# A minibinder on the helical face of a bacterial (p)ppGpp enzyme

The surface we were looking at was a hydrophobic patch, formed by helices and a neighbouring loop and bordered by glutamates. It belonged to the bacterial bifunctional (p)ppGpp synthetase/guanosine-3',5'-bis(diphosphate) 3'-pyrophosphohydrolase.

Our target: MSELVRKAAEFARVAHEEADQKRKYSAEPYIVHPEAVAKTVASVTDDEIMIAAAWLHDVVEDTPITLEQIAAEFGDDVARLVDDLTNASKKSDGNRARRKEIDRQHTAQADPRAKTVKLADLIDNLTGIATSDPEFAKTYLKEKELQLQVLTEGHPELFQRVEEIIRVETAVLAKRGDQ

Our starting minibinder, 66 residues long: RRRRRRRRRRRRRRRRARTPEDRARALRFLLRIFERLAERTGDPESRRLAAAAREALREEEREARQ

Here is the predicted structure of the unmutated complex.
């Protein structure tokens, strides 16, 4: 594991732990998610910038850490990918559908390497969703079908894995809601 | 119609317009991260980064007091 990736992983772990300690009610350490995303990215590339960004991809979204602080610690290339992976919309932009459209347009303009990291993010978030949260899955799967359409420049193996997961989870939902 | 390559710059500008309180909050959080990393690893770089974050926080808090 490169020094850049090791530093990113340790930073992300401490950052999410510090945020979770303030909440004190989370069931699992949040780091399980960025770790899974980083492992998936590492399975298809040796690019240290992409793997570091995978570890850090929710740090700006979920903690007080800024993109400027990420750039200072990990360099502009990592920070650019993290920026591409951070939601652009705010609650004041409108309802959920409107905010997701804004976020999809942000993702559509992302660096192809960030699109690969986003595909890995989707793999972790979508797997099993129809079983663990079937009501939310109805909306979530539709949103991610649309999002996948702007990720065609990402890694083709990960793209195919996301397609398969959406198909499988959609079938699980259809079976549960069978008339 | 969609040629606005400036959307990224506008988002950066909006983020940079954080209040002094928001900037201090981010610096306090960053300071805690470096302190914990220094404790876990013994790394002199993490100690130096904690000191730099502490100094930046003092500056920001002084600005906030007017």
């Amino acid at each position: 594991m490169s020094e850049l990736v090791r530093k990113a992983a340790e930073f992300a772990r401490v950052a999410h732990e510090e945020a979770d300690q303030k909440r004190k009610y989370s069931a699992e350490p949040y780091i399980v998610h960025p770790e899974a995303v980083a492992k998936t990215v590492a399975s298809v590339t040796d690019d240290e910038i992409m793997i570091a960004a995978a570890w850090l991809h929710d740090v700006v979204e979920d903690t007080p850490i800024t993109l400027e602080q990420i750039a200072a610690e990990f360099g502009d290339d990592v920070a650019r990918l993290v920026d591409d992976l951070t939601n652009a919309s705010k609650k004041s932009d409108g309802n959920r559908a409107r905010r997701k459209e804004i976020d999809r347009q942000h993702t559509a303009q992302a660096d192809p390497r960030a699109k690969t990291v986003k595909l890995a993010d989707l793999i972790d978030n979508l797997t099993g969703i129809a079983t663990s949260d079937p009501e939310f899955a109805k909306t979530y799967l539709k949103e991610k079908e649309l999002q996948l359409q702007v990720l065609t420049e990402g890694h083709p193996e990960l793209f195919q894995r996301v397609e398969e997961i959406i198909r499988v989870e959609t079938a699980v939902l259809a079976k549960r809601g069978d008339q | 119609r969609r040629r606005r390559r400036r959307r990224r710059r506008r988002r950066r500008r909006r983020r940079r317009a954080r209040t002094p309180e928001d900037r201090a909050r981010a610096l306090r959080f960053l300071l805690r991260i470096f302190e914990r990393l220094a404790e876990r690893t013994g790394d002199p770089e993490s100690r130096r980064l904690a000191a730099a974050a502490r100094e930046a926080l003092r500056e920001e808090e002084r600005e906030a007091r007017q």

Every structure and outcome here came from a computer model's assessment of the interface, and none was confirmed by experiment.

The binder had an arginine-rich leading loop followed by two helices. Its first helix laid Phe29, Leu30, Ile33, Phe34 and Leu37 across the patch around target Phe11, Val14, Ala15 and Ile65, while binder Arg32 and Arg36 reached the acidic rim. Each mutant was built on, and compared with, the best design so far, which we called the reference.

## The first helix and the hydrophobic patch

We began with Arg25→Ser + Phe34→Trp + Glu45→Lys, and predicted binding was far weaker. Binder Ser25 gave up a light touch on target Pro64. The tryptophan still met target Phe11 and Glu73, but the binder sat differently, and its new lysine on the second helix lay near target Lys7. Extra bulk and charge repulsion were both plausible causes, and this mutant could not separate them.

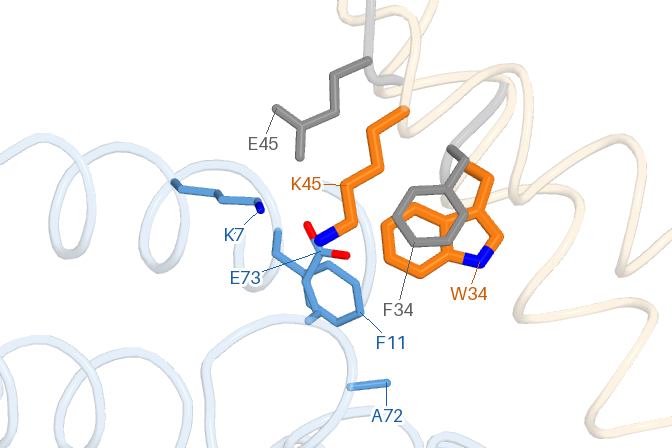
Phe34→Trp and Glu45→Lys beside target Lys7, Phe11 and Glu73, with old side chains in gray, new ones in orange and target residues in blue. Here and below, any dashes link polar atoms that lie close in one sampled model; the text goes by what most predictions agree on, which may be fewer bonds.

Phe34→Leu + Arg36→Phe ranked far lower than the reference. The leucine only grazed target Phe11 and Glu73, where the ring had rested. Binder Phe36 kept contact with target Val14 but could not replace the arginine's salt bridges to target Glu17 and Glu18. As the binder shifted, its Leu37 traded target Val14 for Phe11 and its Leu49 reached target Glu73, apparently too little to offset the losses.

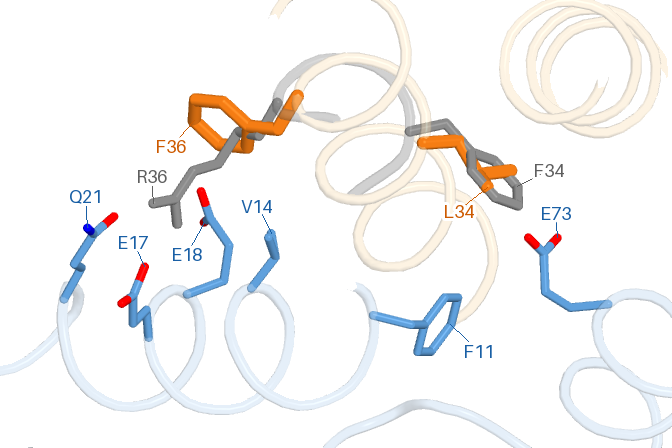
Arg36→Phe and Phe34→Leu with target Phe11, Val14, Glu17, Glu18 and Glu73.

Next came Arg11→Lys + Phe29→Met + Glu45→Trp, which was expected to reduce affinity sharply. Binder Phe29 had spanned a site between Ala15, Glu18 and Ala19 on a target helix and Thr63, Pro64 and Ile65 on the target loop. Methionine reached only Ala19 and Pro64, and binder Leu30 and Ile33 came away from target Phe11. Binder Trp45 found target Lys7 and Glu73, while binder position 11 stayed free. Looser central packing seemed a likely contributor.

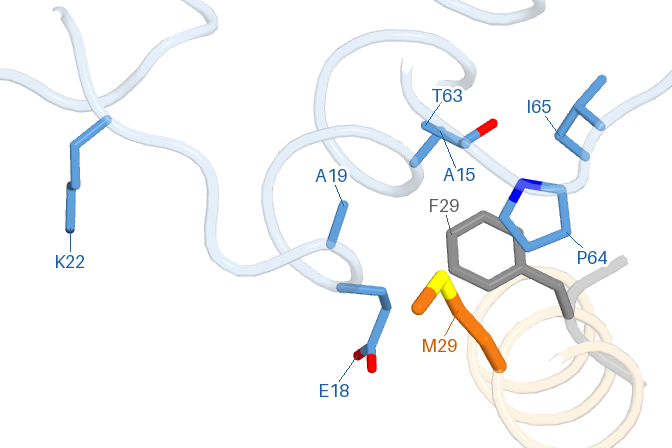
Phe29→Met among target Ala15, Glu18, Ala19, Thr63, Pro64 and Ile65.

With Arg2→Pro + Arg18→Glu + Phe29→Tyr, the design was less likely to bind, by the model. Tyrosine kept the phenylalanine's neighbours and added hydrogen bonds to the backbone of target Ala15 and Ala19. In the binder's loop, position 18 lost a faint contact with target Thr66, and position 2 had no regular partner either way. The binder moved, but the contacts did not explain the decline.

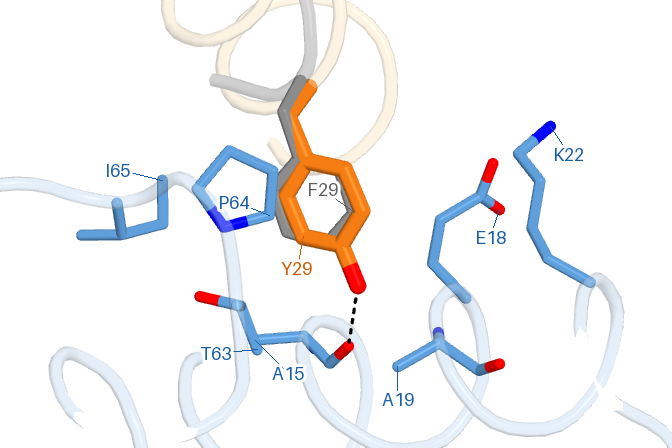
Phe29→Tyr with target Ala15, Glu18, Ala19, Pro64 and Ile65.

## The edges of the patch

Arg11→Asp + Arg15→Gly + Ala26→Ser was predicted to improve binding. On the binder's first helix, Ala26 had only brushed target Pro64, Thr66 and Gln69, whereas serine hydrogen-bonded to the backbone of Pro64. A small hydroxyl could plausibly satisfy that backbone without crowding it. Binder Gly15 surrendered the arginine's contact with target Leu67 and salt bridge to target Asp83, and binder position 11 remained unengaged. No single mutation could take the credit, and all three went into the new reference.

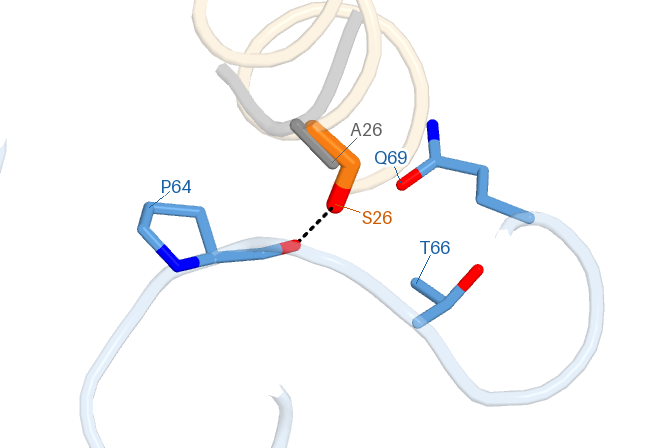
Ala26→Ser next to target Pro64, Thr66 and Gln69.

On that background, Arg6→Met + Phe34→Met ranked lower. Binder Met34 still lay against target Phe11 but no longer against Glu73, and binder Leu37 joined it on Phe11. In the loop, Met6 dropped a glancing contact with target Gln109. A flexible chain may have covered this edge less well than a flat ring.

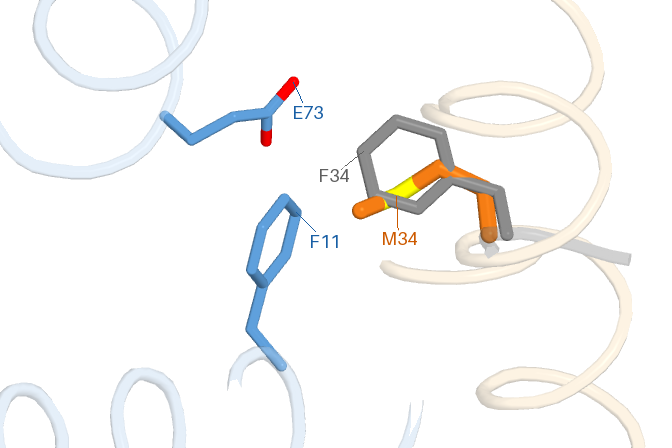
Phe34→Met beside target Phe11 and Glu73.

Arg4→Ser + Arg14→Pro + Leu49→Ser left predicted binding about the same, so the reference stood. Binder position 14 swapped slight contacts with target Leu67 and Glu68 for equally slight ones with Thr86 and Asn87. Binder position 4 stayed free, and position 49 still skimmed target Glu73. A salt bridge appeared between binder Glu45 and target Lys7, with no evident net benefit.

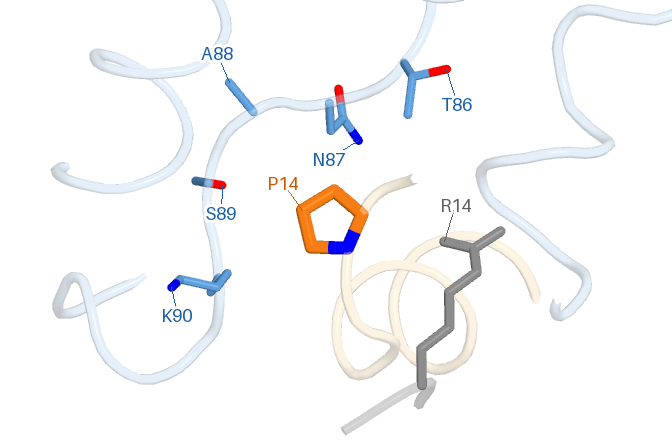
Arg14→Pro near target Thr86, Asn87 and Ala88, with the old binder laid onto the new pose.

## The charged rim

For Arg9→Asn + Arg25→Tyr + Arg40→His, predicted binding was weaker. Binder Tyr25 settled against target Pro64, which the arginine had scarcely reached, and binder position 9 had no partner before or after. Farther along the first helix, Arg40 had formed a salt bridge with target Glu17 in the reference. Histidine, shorter and mostly neutral, made no lasting contact, a loss that may have outweighed the new packing.

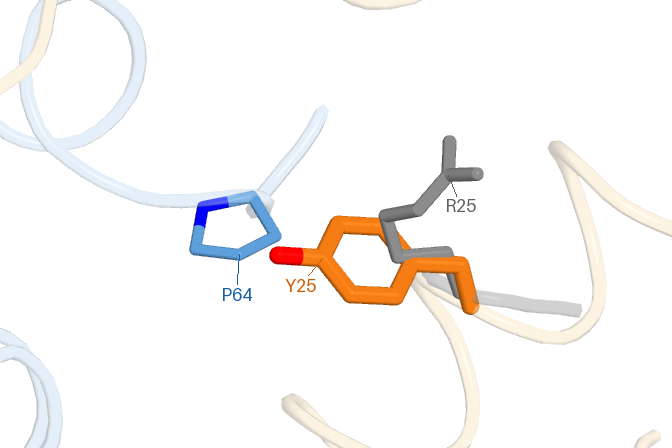
Arg25→Tyr beside target Pro64.

Arg10→Phe + Arg40→Ser + Glu45→Phe was predicted to impair binding severely. Binder position 10 went from grazing target Asp83 to lying against Ala79, Arg80 and Asp83. The rearranged loop brought binder Arg6 onto target Ala110 and Asp111, but also put binder Arg7 near the like-charged target Arg80. Binder Phe45 found no partner, and Ser40 lost the bridge to target Glu17. That repeated loss suggested the bridge mattered, although neither mutant isolated it.

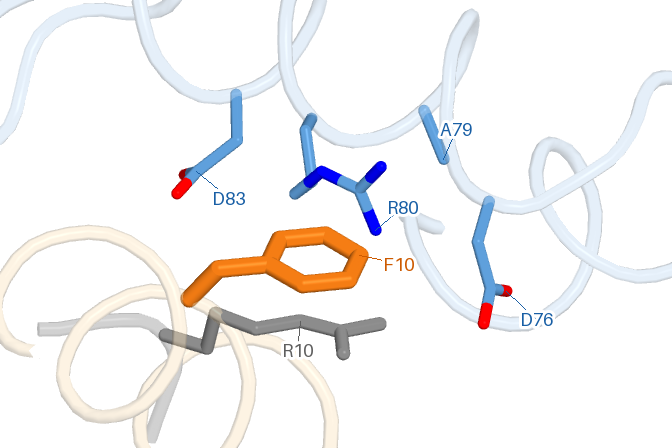
Arg10→Phe with target Asp76, Ala79, Arg80 and Asp83.

The mutant Arg6→Asn + Arg32→Thr + Glu45→Gln was expected to reduce affinity. Binder Thr32 still touched target Glu18 but, being uncharged, could not keep the salt bridge. Binder Asn6 lost only a marginal contact with target Gln109, and binder position 45 remained unpaired. The missing charge pair offered the simplest reading.

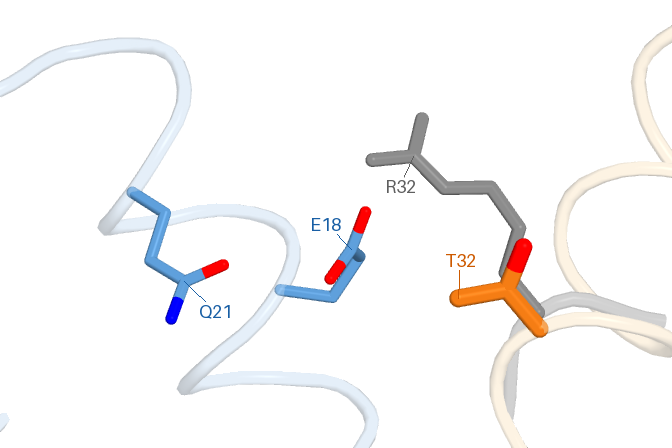
Arg32→Thr beside target Glu18 and Gln21.

## The helix–loop site and the flanking helix

Arg4→Gln + Arg9→Leu + Phe29→Met was less likely to bind, by the model. Neither position in the binder's loop held the target before or after, and the binder stayed in place, giving us a cleaner view of position 29. Methionine retained target Glu18, Ala19, Pro64 and Ile65 but lost Ala15 and Thr63. Hydrophobicity alone seemed insufficient where a broad ring had filled the site.

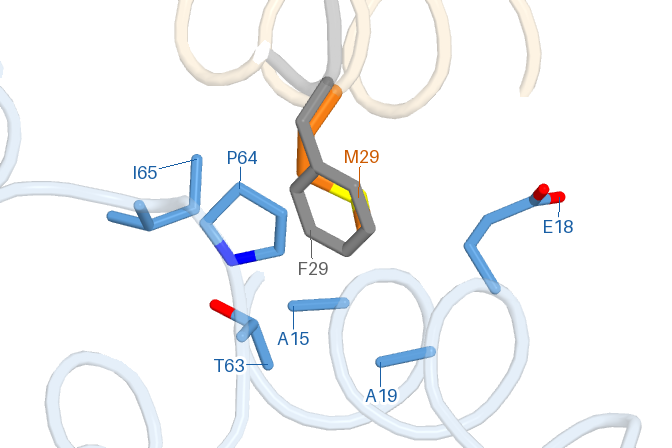
Phe29→Met with target Ala15, Glu18, Ala19, Thr63, Pro64 and Ile65.

Arg3→Pro + Ser46→Tyr was expected to enhance affinity, and both mutations joined the reference. On the binder's second helix, Tyr46 lightly reached target Lys7 and Glu10, where serine had made no regular contact. Binder Pro3, like the arginine before it, had no steady partner. The binder resettled, with its Leu37 now against target Phe11. The benefit may have been indirect, and these small changes did not reveal which mutation was responsible.

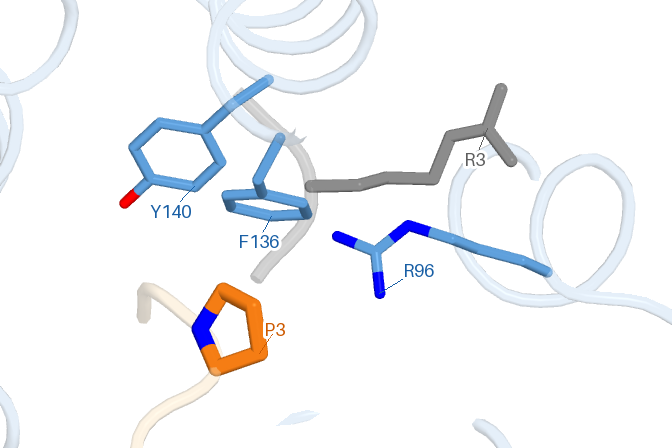
Arg3→Pro with target Arg96, Phe136 and Tyr140, the old binder superimposed on the new pose.

Against this reference, Arg10→Thr + Ser26→Ile + Phe29→His ranked lower. Isoleucine had no hydroxyl to bond with the backbone of target Pro64. The smaller, more polar histidine kept target Glu18, Ala19 and Pro64 but lost Ala15, Thr63 and Ile65. Binder Leu30 slid from target Phe11 and Gln69 toward Pro64. The loop loosened too, as binder position 10 left target Glu61 and binder Arg14 lost its salt bridge to target Asp83. Any of these could have contributed.

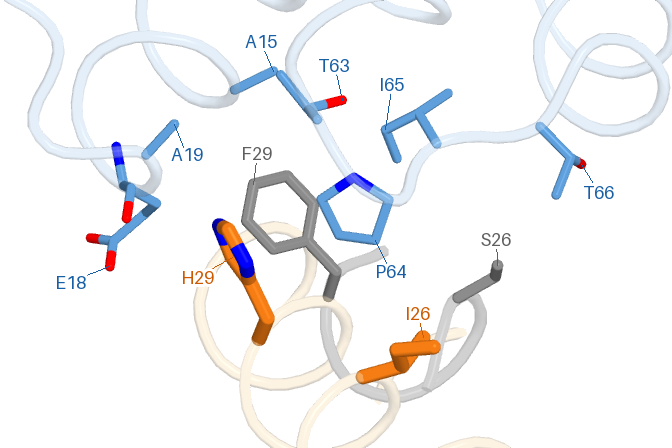
Phe29→His and Ser26→Ile among target Ala15, Glu18, Ala19, Thr63, Pro64 and Ile65.

## The leading loop and the sides of the first helix

Arg1→Gly + Arg58→Glu ranked about level with the reference and was not kept. Neither the binder's first residue nor position 58 on its second helix held the target in either form. That probably explained why even a charge reversal mattered little, despite some movement of the binder.

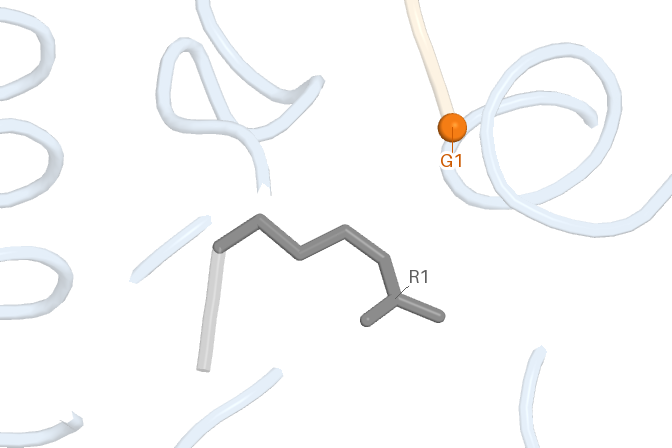
Arg1→Gly, with the old binder laid onto the new pose and no target residue near enough to draw.

With Arg7→Ser + Arg25→Glu, expected affinity was essentially unchanged, and the reference remained. Binder Ser7 picked up a faint contact with target Arg23, and binder Glu25 lay more fully against target Pro64 than arginine had. As with tyrosine earlier, closer packing from position 25 came with no overall gain.

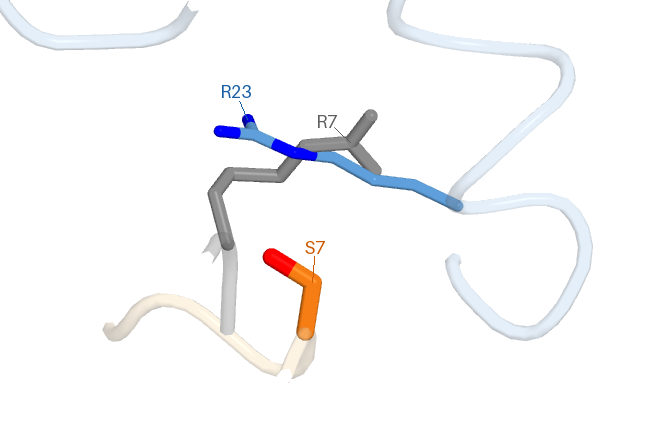
Arg7→Ser near target Arg23, with the old binder overlaid on the new pose.

Arg1→Gly + Arg16→Gln + Leu27→Ala was about as likely to bind, by the model, and was set aside. Both loop positions stayed free, and binder Ala27 brushed target Gln69 as leucine had, suggesting that the larger side chain added little. Binder Tyr46 gained packing and a hydrogen bond with target Glu10, and binder Arg25 leaned onto target Pro64, without lifting the ranking.

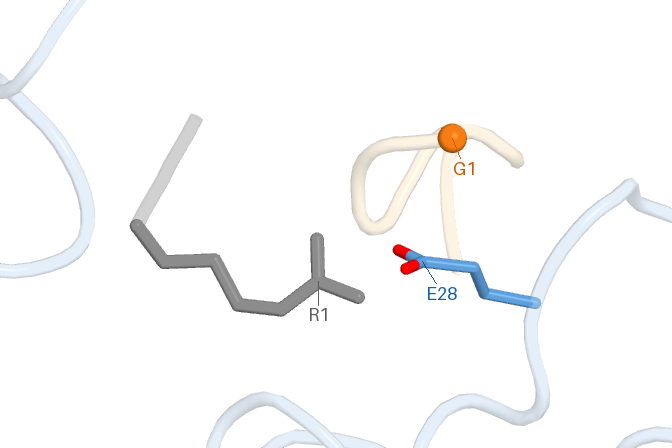
Arg1→Gly with target Glu28, the old binder laid onto the new pose.

Arg1→Gly + Arg32→Lys made no appreciable difference to predicted binding and was not carried forward. Binder position 1 again had no partner, and binder Arg40 slipped off target Val14. Binder Lys32 preserved both the packing and the salt bridge with target Glu18. Set beside the threonine mutant, this suggested that positive charge mattered more here than arginine itself.

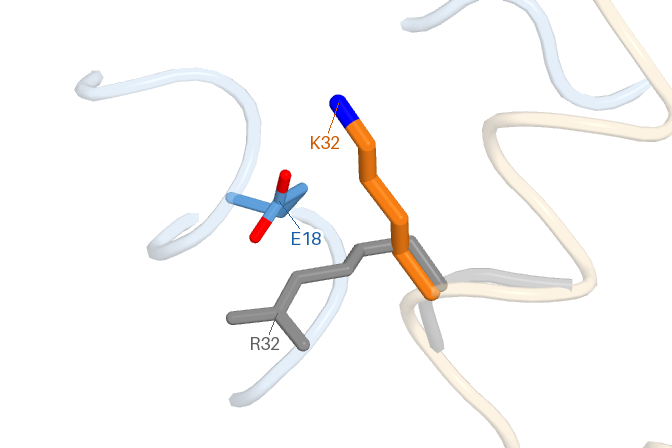
Arg32→Lys beside target Glu18.

## The whole interface

The best design carried Arg3→Pro + Arg11→Asp + Arg15→Gly + Ala26→Ser + Ser46→Tyr. It ranked far higher than the start, and its interface was predicted with confidence.

Its sequence: RRPRRRRRRRDRRRGRARTPEDRARSLRFLLRIFERLAERTGDPEYRRLAAAAREALREEEREARQ

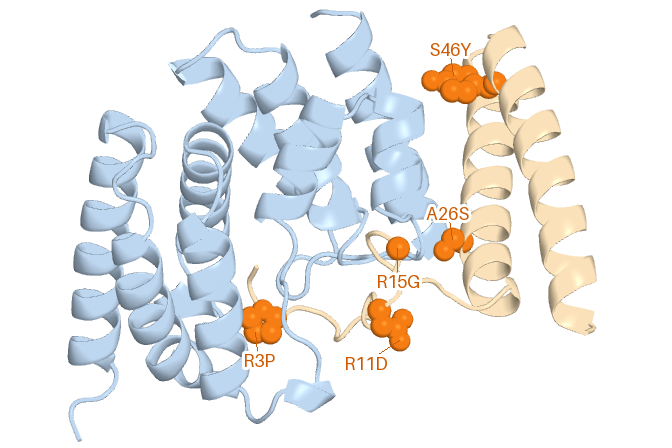
The final complex, with the target in pale blue, the binder in pale orange and side chains that differ from the start as orange spheres.

So what did this target want? The predictions favored a helix with a hydrophobic face, in which binder Leu30, Ile33 and Leu37 covered target Phe11, Val14 and Ile65. They favored phenylalanine at binder position 29, between the target's helix and loop, and at 34, beside target Glu73. Every mutant replacing either ring ranked lower, although each also carried other mutations.

Around that core, the predictions favored long, positive side chains at binder positions 32, 36 and 40, facing target Glu17 and Glu18, with lysine tolerated at 32. A small hydrogen-bond donor at binder position 26 and a tyrosine at 46 each accompanied a predicted gain, while several arginines in the leading loop appeared dispensable. The changes to avoid, by the model, were removing the positive charges along the acidic rim, exchanging the phenylalanines for slimmer, bulkier or more polar residues, and possibly bringing positive charge close to target Lys7 or Arg80.